# Exploring a Minibinder Interface on VapC

Let's begin with the surface our binder covered: a patch of helices and adjoining loops on VapC, a tRNA(fMet)-specific endonuclease from Armatimonas.

The target's sequence: MYLLDTNHLSQLQRRGPAQEYLSARLEQVPSEQVATAIVCLEEEFRGWMSYLASLRSVEAHVQAYQRLQTLLENFNSLTVLPFDQTALDIFQELWLRRIRVSTMDLKIAAIALATDATLLTQNTGDFSRIAEHAPMLRFTDWTVMP

Our starting minibinder, 90 residues long: MNEFEEFVELFEKAKKDGDKSLMKVIIYDFQDMLADGEFDSEVIDLLQDEENISKIEKYFKEAGLSESSLKNFKYVLKKAIIKFEIKKEN

In silico complex, binder last:
């Protein structure tokens, strides 16, 4: 199973070289093996809610809501992995290690470990630091040239 | 205020607030607008200024976006510049 983080999901949705590399690799994987995490949805929606509140003109809301609707449709087309009790237990063990990474990164790593997924991420530096404390964590960047 | 100036203002406020999720949405919405051809010659000219591109590069880094994300933005910008130049000639 492959777990797309927020950035991988964002690149999959947008034309360009990163999308082409990512799509080519995902085509080799059964669609039921491709997922994202509920915490990625939280990150996207939180940012989007703040963005809608920041827009100065009501006319700008038409395009912004259209893009938000597209985001909802994209998540609806994917398996969304939960932050469940197994993920919570792993997260708490990692939290006690005081790793210099965000709470969001720890939650994503915990979900990947709980589901035995390979995390797809562009932030390999932070996840390398987590893997020093959880060597079972697999992660890679599929948006770069092979 | 043009769309590039609004983008800068929104991003700097999000950065001051420490809201990385918002910083990413601001960048991606600006990129999507650029890809959709929503900007006029004033904004396209601003995006050809090296100082403005350096600011955008800094913003990508501050938002935690990768080099390949930035390359994707530059790909979109190159296509928008070409599309705009073709319109001027026709």
């Amino acid at each position: 199973m492959y777990l797309l983080d927020t950035n991988h999901l964002s690149q999959l949705q947008r034309r360009g070289p990163a999308q082409e590399y990512l799509s080519a690799r995902l085509e080799q994987v059964p669609s039921e093996q491709v997922a994202t995490a509920i915490v990625c949805l939280e990150e996207e929606f939180r940012g989007w809610m703040s963005y809608l509140a920041s827009l100065r003109s009501v006319e700008a809301h038409v395009q912004a809501y259209q893009r938000l609707q597209t985001l909802l449709e994209n998540f609806n087309s994917l398996t969304v992995l939960p932050f469940d009790q197994t993920a919570l237990d792993i997260f708490q063990e990692l939290w006690l290690r005081r790793i210099r990474v965000s709470t969001m990164d720890l939650k994503i790593a915990a979900i990947a470990l709980a589901t035995d997924a390979t995390l797809l991420t562009q932030n390999t530096g932070d996840f390398s630091r987590i893997a020093e404390h959880a060597p079972m964590l697999r992660f890679t960047d599929w948006t770069v040239m092979p | 205020m043009n769309e590039f100036e609004e983008f800068v203002e929104l991003f700097e406020k999000a950065k001051k607030d420490g809201d990385k999720s918002l910083m990413k949405v601001i960048i991606y919405d600006f990129q999507d607008m650029l890809a959709d051809g929503e900007f006029d010659s004033e904004v396209i000219d601003l995006l050809q200024d090296e100082e403005n591109i350096s600011k955008i590069e800094k913003y990508f880094k501050e938002a935690g976006l990768s080099e390949s994300s930035l390359k994707n933005f530059k790909y979109v910008l190159k296509k928008a510049i070409i599309k705009f130049e073709i319109k001027k000639e026709n």

Every structure and effect you'll hear about was computed, and none was confirmed by experiment. Each variant carried one or more swaps in the binder and was compared with the reference, the best design up to that point.

## Y28K and L65T

It seemed from the prediction that the Y28K, L65T variant bound far less strongly than the reference. Y28, in the binder's helix 2, had rested against target S10 and R14 and hydrogen-bonded to Q11, while loop residue L65 only grazed target N7. The variant could not be placed reliably on the target. Trading a ring for a positive charge beside an arginine was a plausible cause, though L65T came with it.

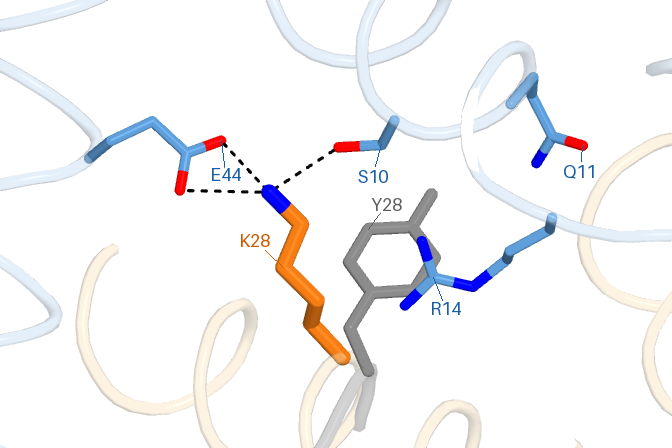
Y28K with target S10, Q11, R14 and E44, with the old side chain in gray, the new one in orange and target residues in blue. Here and below, any dashes link polar atoms that lie close in one sampled model; the text counts only contacts that most of the models share.

## K24I and G64A

Probably, K24I with G64A left the binder holding on just as tightly, by the model's estimate. Helix 2 lost K24's hydrogen bond to target N7 and its salt bridge to E43, and loop position 64 lost a faint contact with N7. Binder S68 also let go of target T143. Apparently the lysine's bonds were dispensable here. We kept the reference.

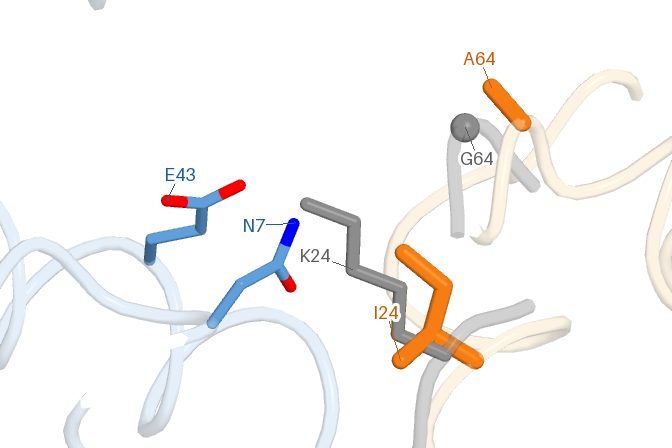
K24I and G64A with target N7 and E43.

## E6D

Carrying E6D, the modelled complex appeared as stable as the reference. Neither acid at this helix 1 position engaged the target consistently, so shortening it had little to disturb.

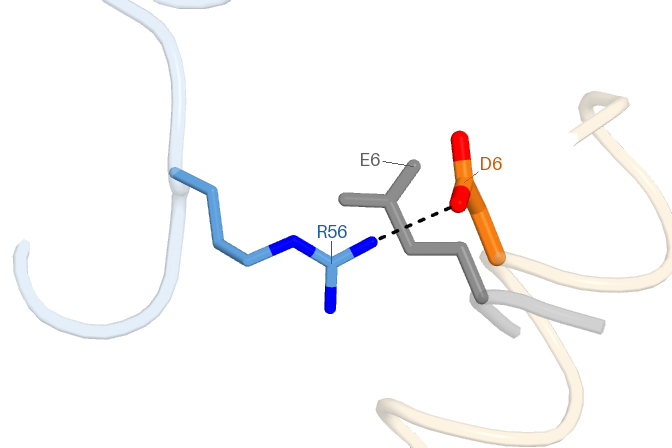
E6D with target R56.

## E9Y

With E9Y, predicted affinity matched the reference. The helix 1 glutamate had formed a salt bridge with target R56, and tyrosine found no lasting contact. The bridge from binder D32 to target R67 also disappeared, at no evident cost.

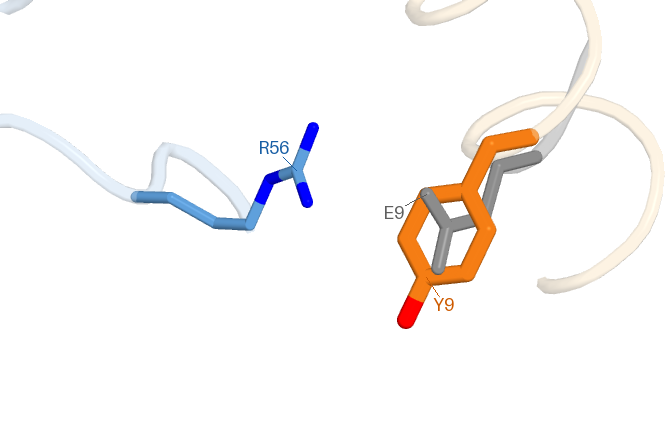
E9Y with target R56.

## E9V

The E9V variant seemed, in the model, to bind about as strongly as the reference. Valine likewise gave up target R56, and binder N72 lost its hydrogen bond to target Q11. Together, these variants suggested that the R56 salt bridge was worth little, and neither was kept.

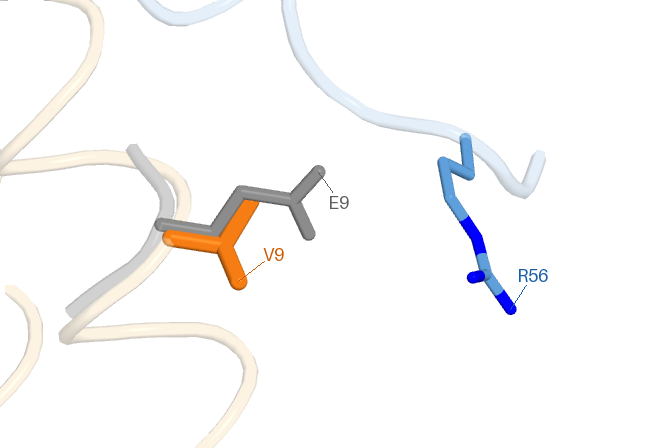
E9V with target R56.

## D29E

D29E probably tightened binding, according to the prediction. In helix 2, aspartate had lain against target Y51 and R67, hydrogen-bonding to the first and forming a salt bridge with the second. Glutamate dropped the hydrogen bond, kept the rest and reached target W48, although binder S68 lost its bond to target T143. The extra methylene presumably let it cover more aromatic surface while still pairing with the arginine. This became our reference.

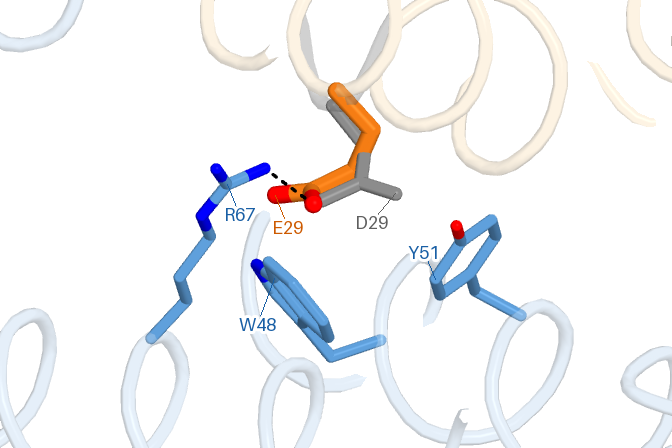
D29E with target W48, Y51 and R67.

## I26M and S66G

Carrying I26M and S66G, the computed complex appeared more stable than the reference. Methionine in helix 2 leaned on target Y51, as isoleucine had. In the loop, S66 had touched and hydrogen-bonded to target Q122, and glycine now bonded to it through the backbone. Nearby, binder G64 gained a backbone hydrogen bond to target N7, and binder S68 gained bonds to target Q122 and T143. Glycine's flexibility may have let the loop settle, but we couldn't separate the swaps. Both went forward.

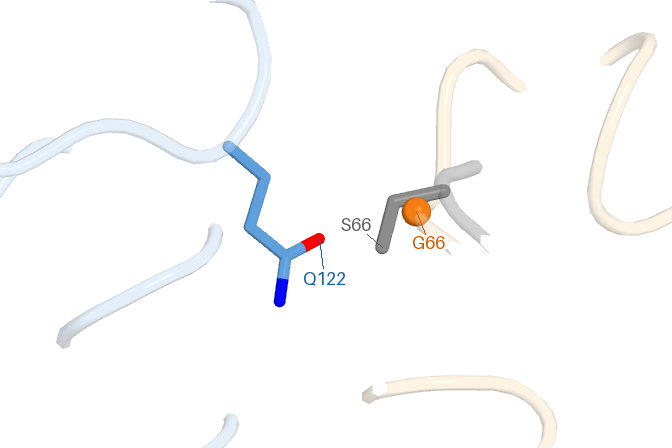
S66G with target Q122.

## E6I, K24E and E38Y

With E6I, K24E and E38Y, predicted affinity fell far below the reference. Position 6 lost a marginal contact with target R56, and loop position 38 exchanged its hydrogen bond to target Q63 for a glancing touch. E24 gave up the lysine's bonds and put a negative charge beside target E43 and E44. Since a neutral residue had been tolerated there, repulsion was the leading suspect, though it wasn't isolated.

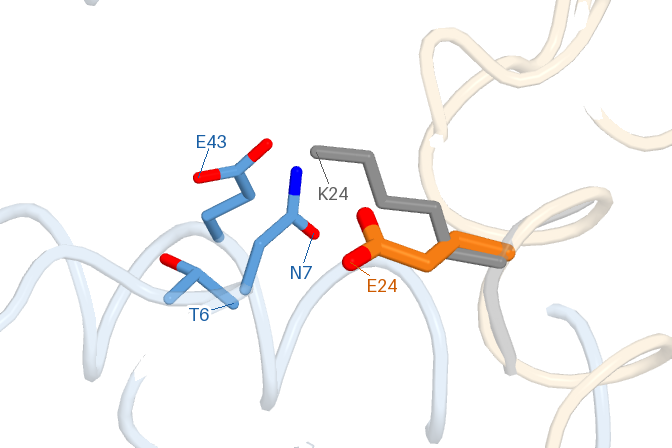
K24E with target T6, N7 and E43.

## S69Q

The S69Q variant seemed to bind the modelled target less strongly than the reference. Serine in helix 5 had hydrogen-bonded to target Q11 and Q122; glutamine kept only Q122 and pressed against it. Binder Y28, G64 and G66 also lost their hydrogen bonds to target Q11, N7 and Q122, respectively. The longer side chain likely crowded this polar network, so serine stayed.

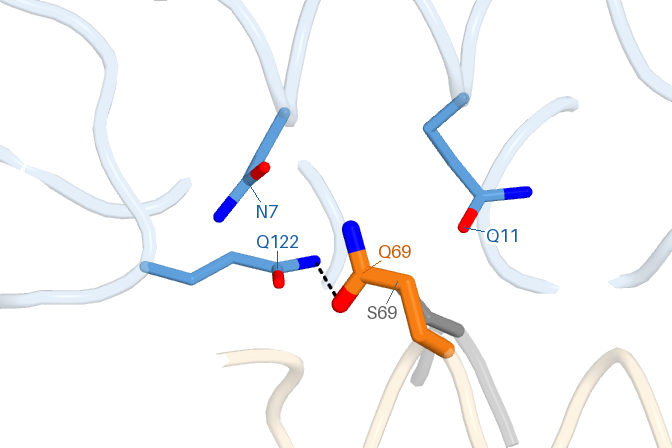
S69Q with target N7, Q11 and Q122.

## S21T, E29R and E38D

Probably, S21T, E29R and E38D together left the binder far looser on the target, as computed. T21 in helix 2 settled against target E43, and D38 lost the bond to target Q63. R29 touched and hydrogen-bonded to target Y51 but abandoned W48 and R67. Binder E9 and G64 also lost their links to target R56 and N7. Reversing the charge opposite R67 was a likely contributor, though never tested alone.

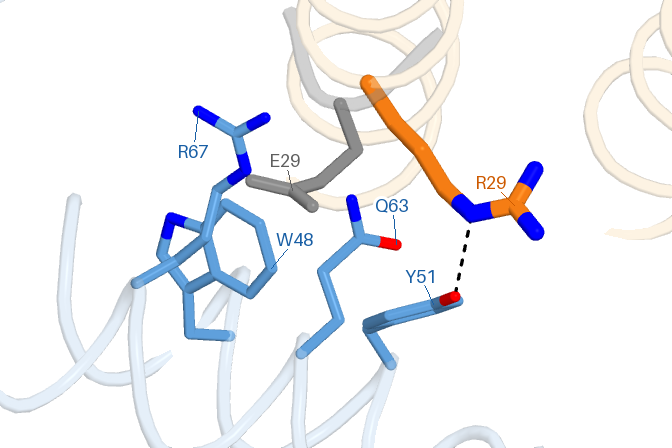
E29R with target W48, Y51, Q63 and R67.

## D45E

Carrying D45E, the predicted complex appeared as stable as the reference. This helix 3 position had no sustained target contact with either acid. Binder S21 picked up contact with target R46, without apparent benefit, and the reference stood.

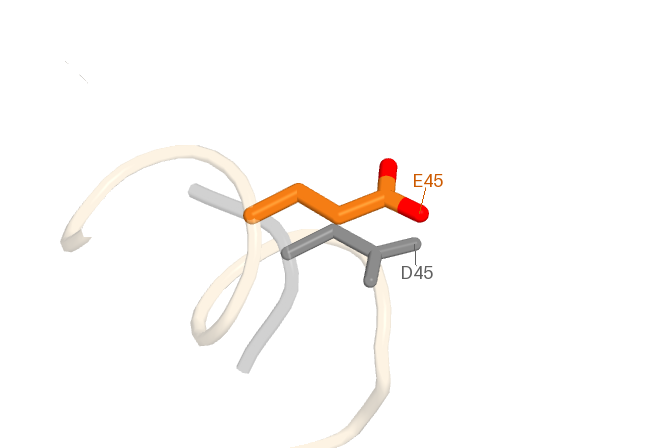
D45E, with no target residue close enough to be drawn.

## N72Q

For N72Q, computed affinity stayed level with the reference. Asparagine in helix 5 had rested on target G16 and A18 and hydrogen-bonded to A18's backbone. Glutamine kept that bond and the G16 contact, and also bonded to the backbone of target R14 and R15. Binder S21 again met target R46. Notice that extra hydrogen bonds brought no gain, perhaps because they only replaced bonds to water. We kept asparagine.

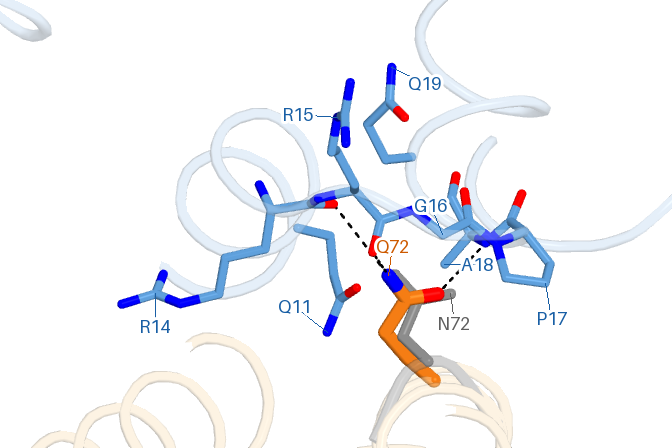
N72Q with target Q11 and the stretch from R14 to Q19.

## E38R

It seemed that the E38R variant bound about as strongly as the reference in the prediction. Arginine hydrogen-bonded to target Q63, just as glutamate had. A neutral amide can partner either, which may explain why this charge reversal mattered so little. It wasn't kept.

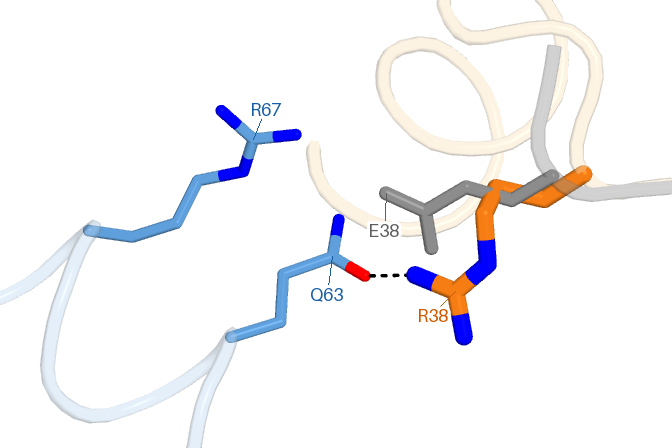
E38R with target Q63 and R67.

## L10A, V25L and Y75L

L10A, V25L and Y75L probably left the binder much less tightly bound, the model indicated. A10 in helix 1 lost a slight contact with target S54. L25 in helix 2 met target G47, W48 and Y51, as valine had, while L75 in helix 5 kept target P17 but lost G16.

Elsewhere, binder E29 left target W48 and paired with R14, binder S68 gained a bond to target D141, and binder Y28 and D36 lost their bonds to target Q11 and R67. A bulkier residue at 25 may have shifted the helix, but no single swap could be blamed.

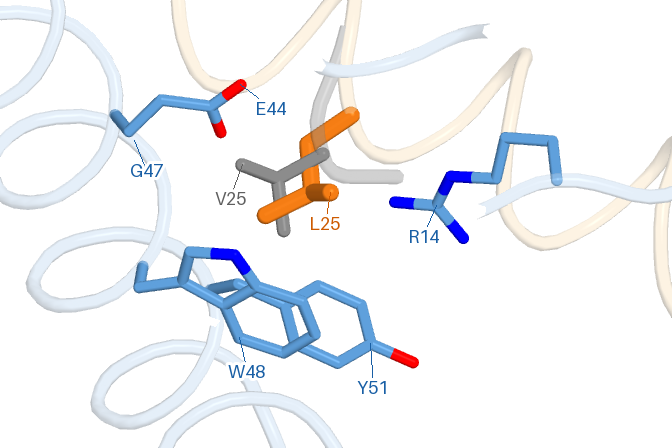
V25L with target R14, E44, G47, W48 and Y51.

## Q31E

Carrying Q31E, the modelled complex appeared more stable than the reference. Glutamine in helix 2 had only brushed target R14, whereas glutamate formed a salt bridge with it. Binder Y28 also traded its hydrogen bond to target Q11 for a backbone bond to R14. Adding a complementary charge with almost no change in size was the likely benefit, and this became the reference.

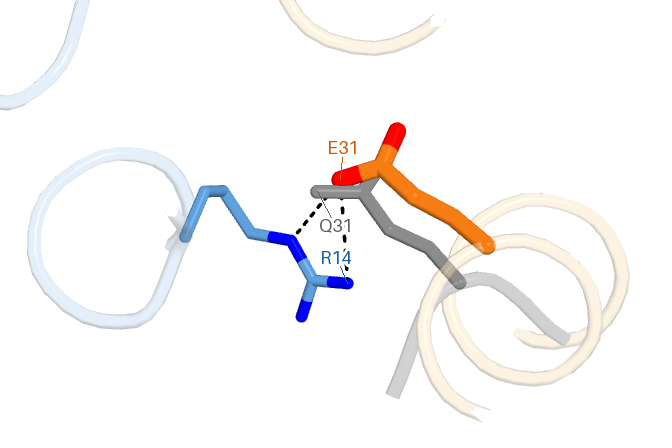
Q31E with target R14.

## E9W, L22P and Y75W

With E9W, L22P and Y75W, predicted affinity rose above the reference. E9 had by now lost regular contact with the target, but tryptophan lay against target R56, and neighboring binder L10 came to rest on target S54. P22, early in helix 2 where proline is more easily tolerated, kept leucine's contacts with target S50 and Y51. W75 covered target G16 and P17, as tyrosine had. Broader rings may have improved the packing, though the credit belonged to the trio, and all were kept.

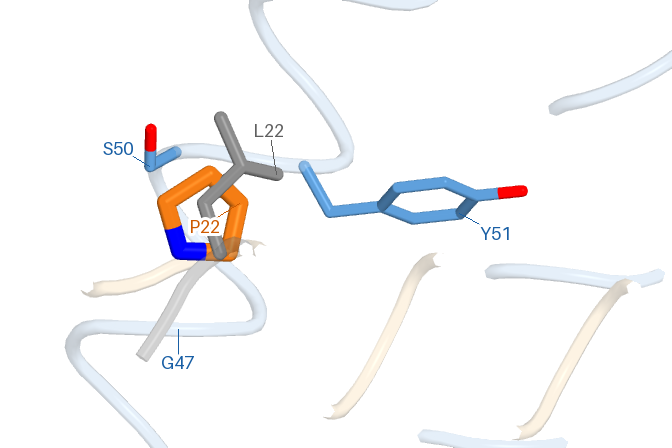
L22P with target G47, S50 and Y51.

## What this target wants from a binder

That variant was our best overall, predicted to bind far better than the start, with a confidently modelled interface. It carried E9W, L22P, I26M, D29E, Q31E, S66G and Y75W.

Its sequence: MNEFEEFVWLFEKAKKDGDKSPMKVMIYEFEDMLADGEFDSEVIDLLQDEENISKIEKYFKEAGLGESSLKNFKWVLKKAIIKFEIKKEN

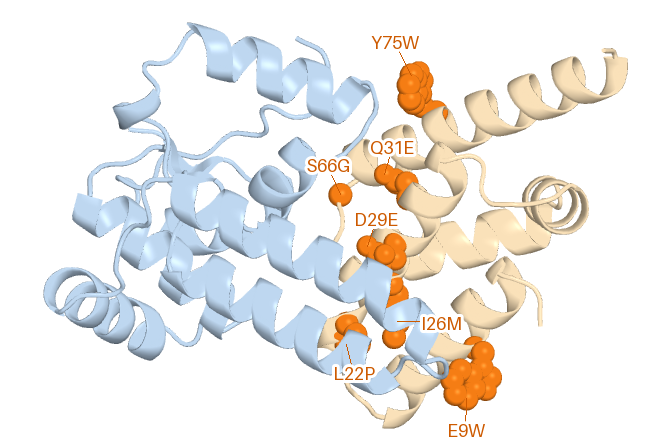
The whole final complex, with the target in pale blue, the binder in pale orange and side chains that differ from the start as orange spheres.

So what did the predictions favor? Binder helix 2 carried much of the interface. Its nonpolar P22, V25 and M26 covered the target patch around Y51, and aromatic Y28 lay against target S10 and R14. Acids at binder positions 29, 31, 32 and 36 faced target R14, R15 and R67, with the glutamates at 29 and 31 each supported by a single swap.

Beyond that helix, the predictions favored small residues, binder G64, G66, S68 and S69, against target N7, Q11, Q122 and T143. An amide at binder 72 suited the target backbone around A18, and tryptophans at 9 and 75 were favored as part of a group. Binder positions 6, 38 and 45 were indifferent to the swaps tried there alone.

The predictions argued against a longer side chain at binder 69. Less certainly, since these swaps came in groups, they warned against repacking 10, 25 and 75 together, and against like charges across the interface: an acid at 24, or a base at 28 or 29.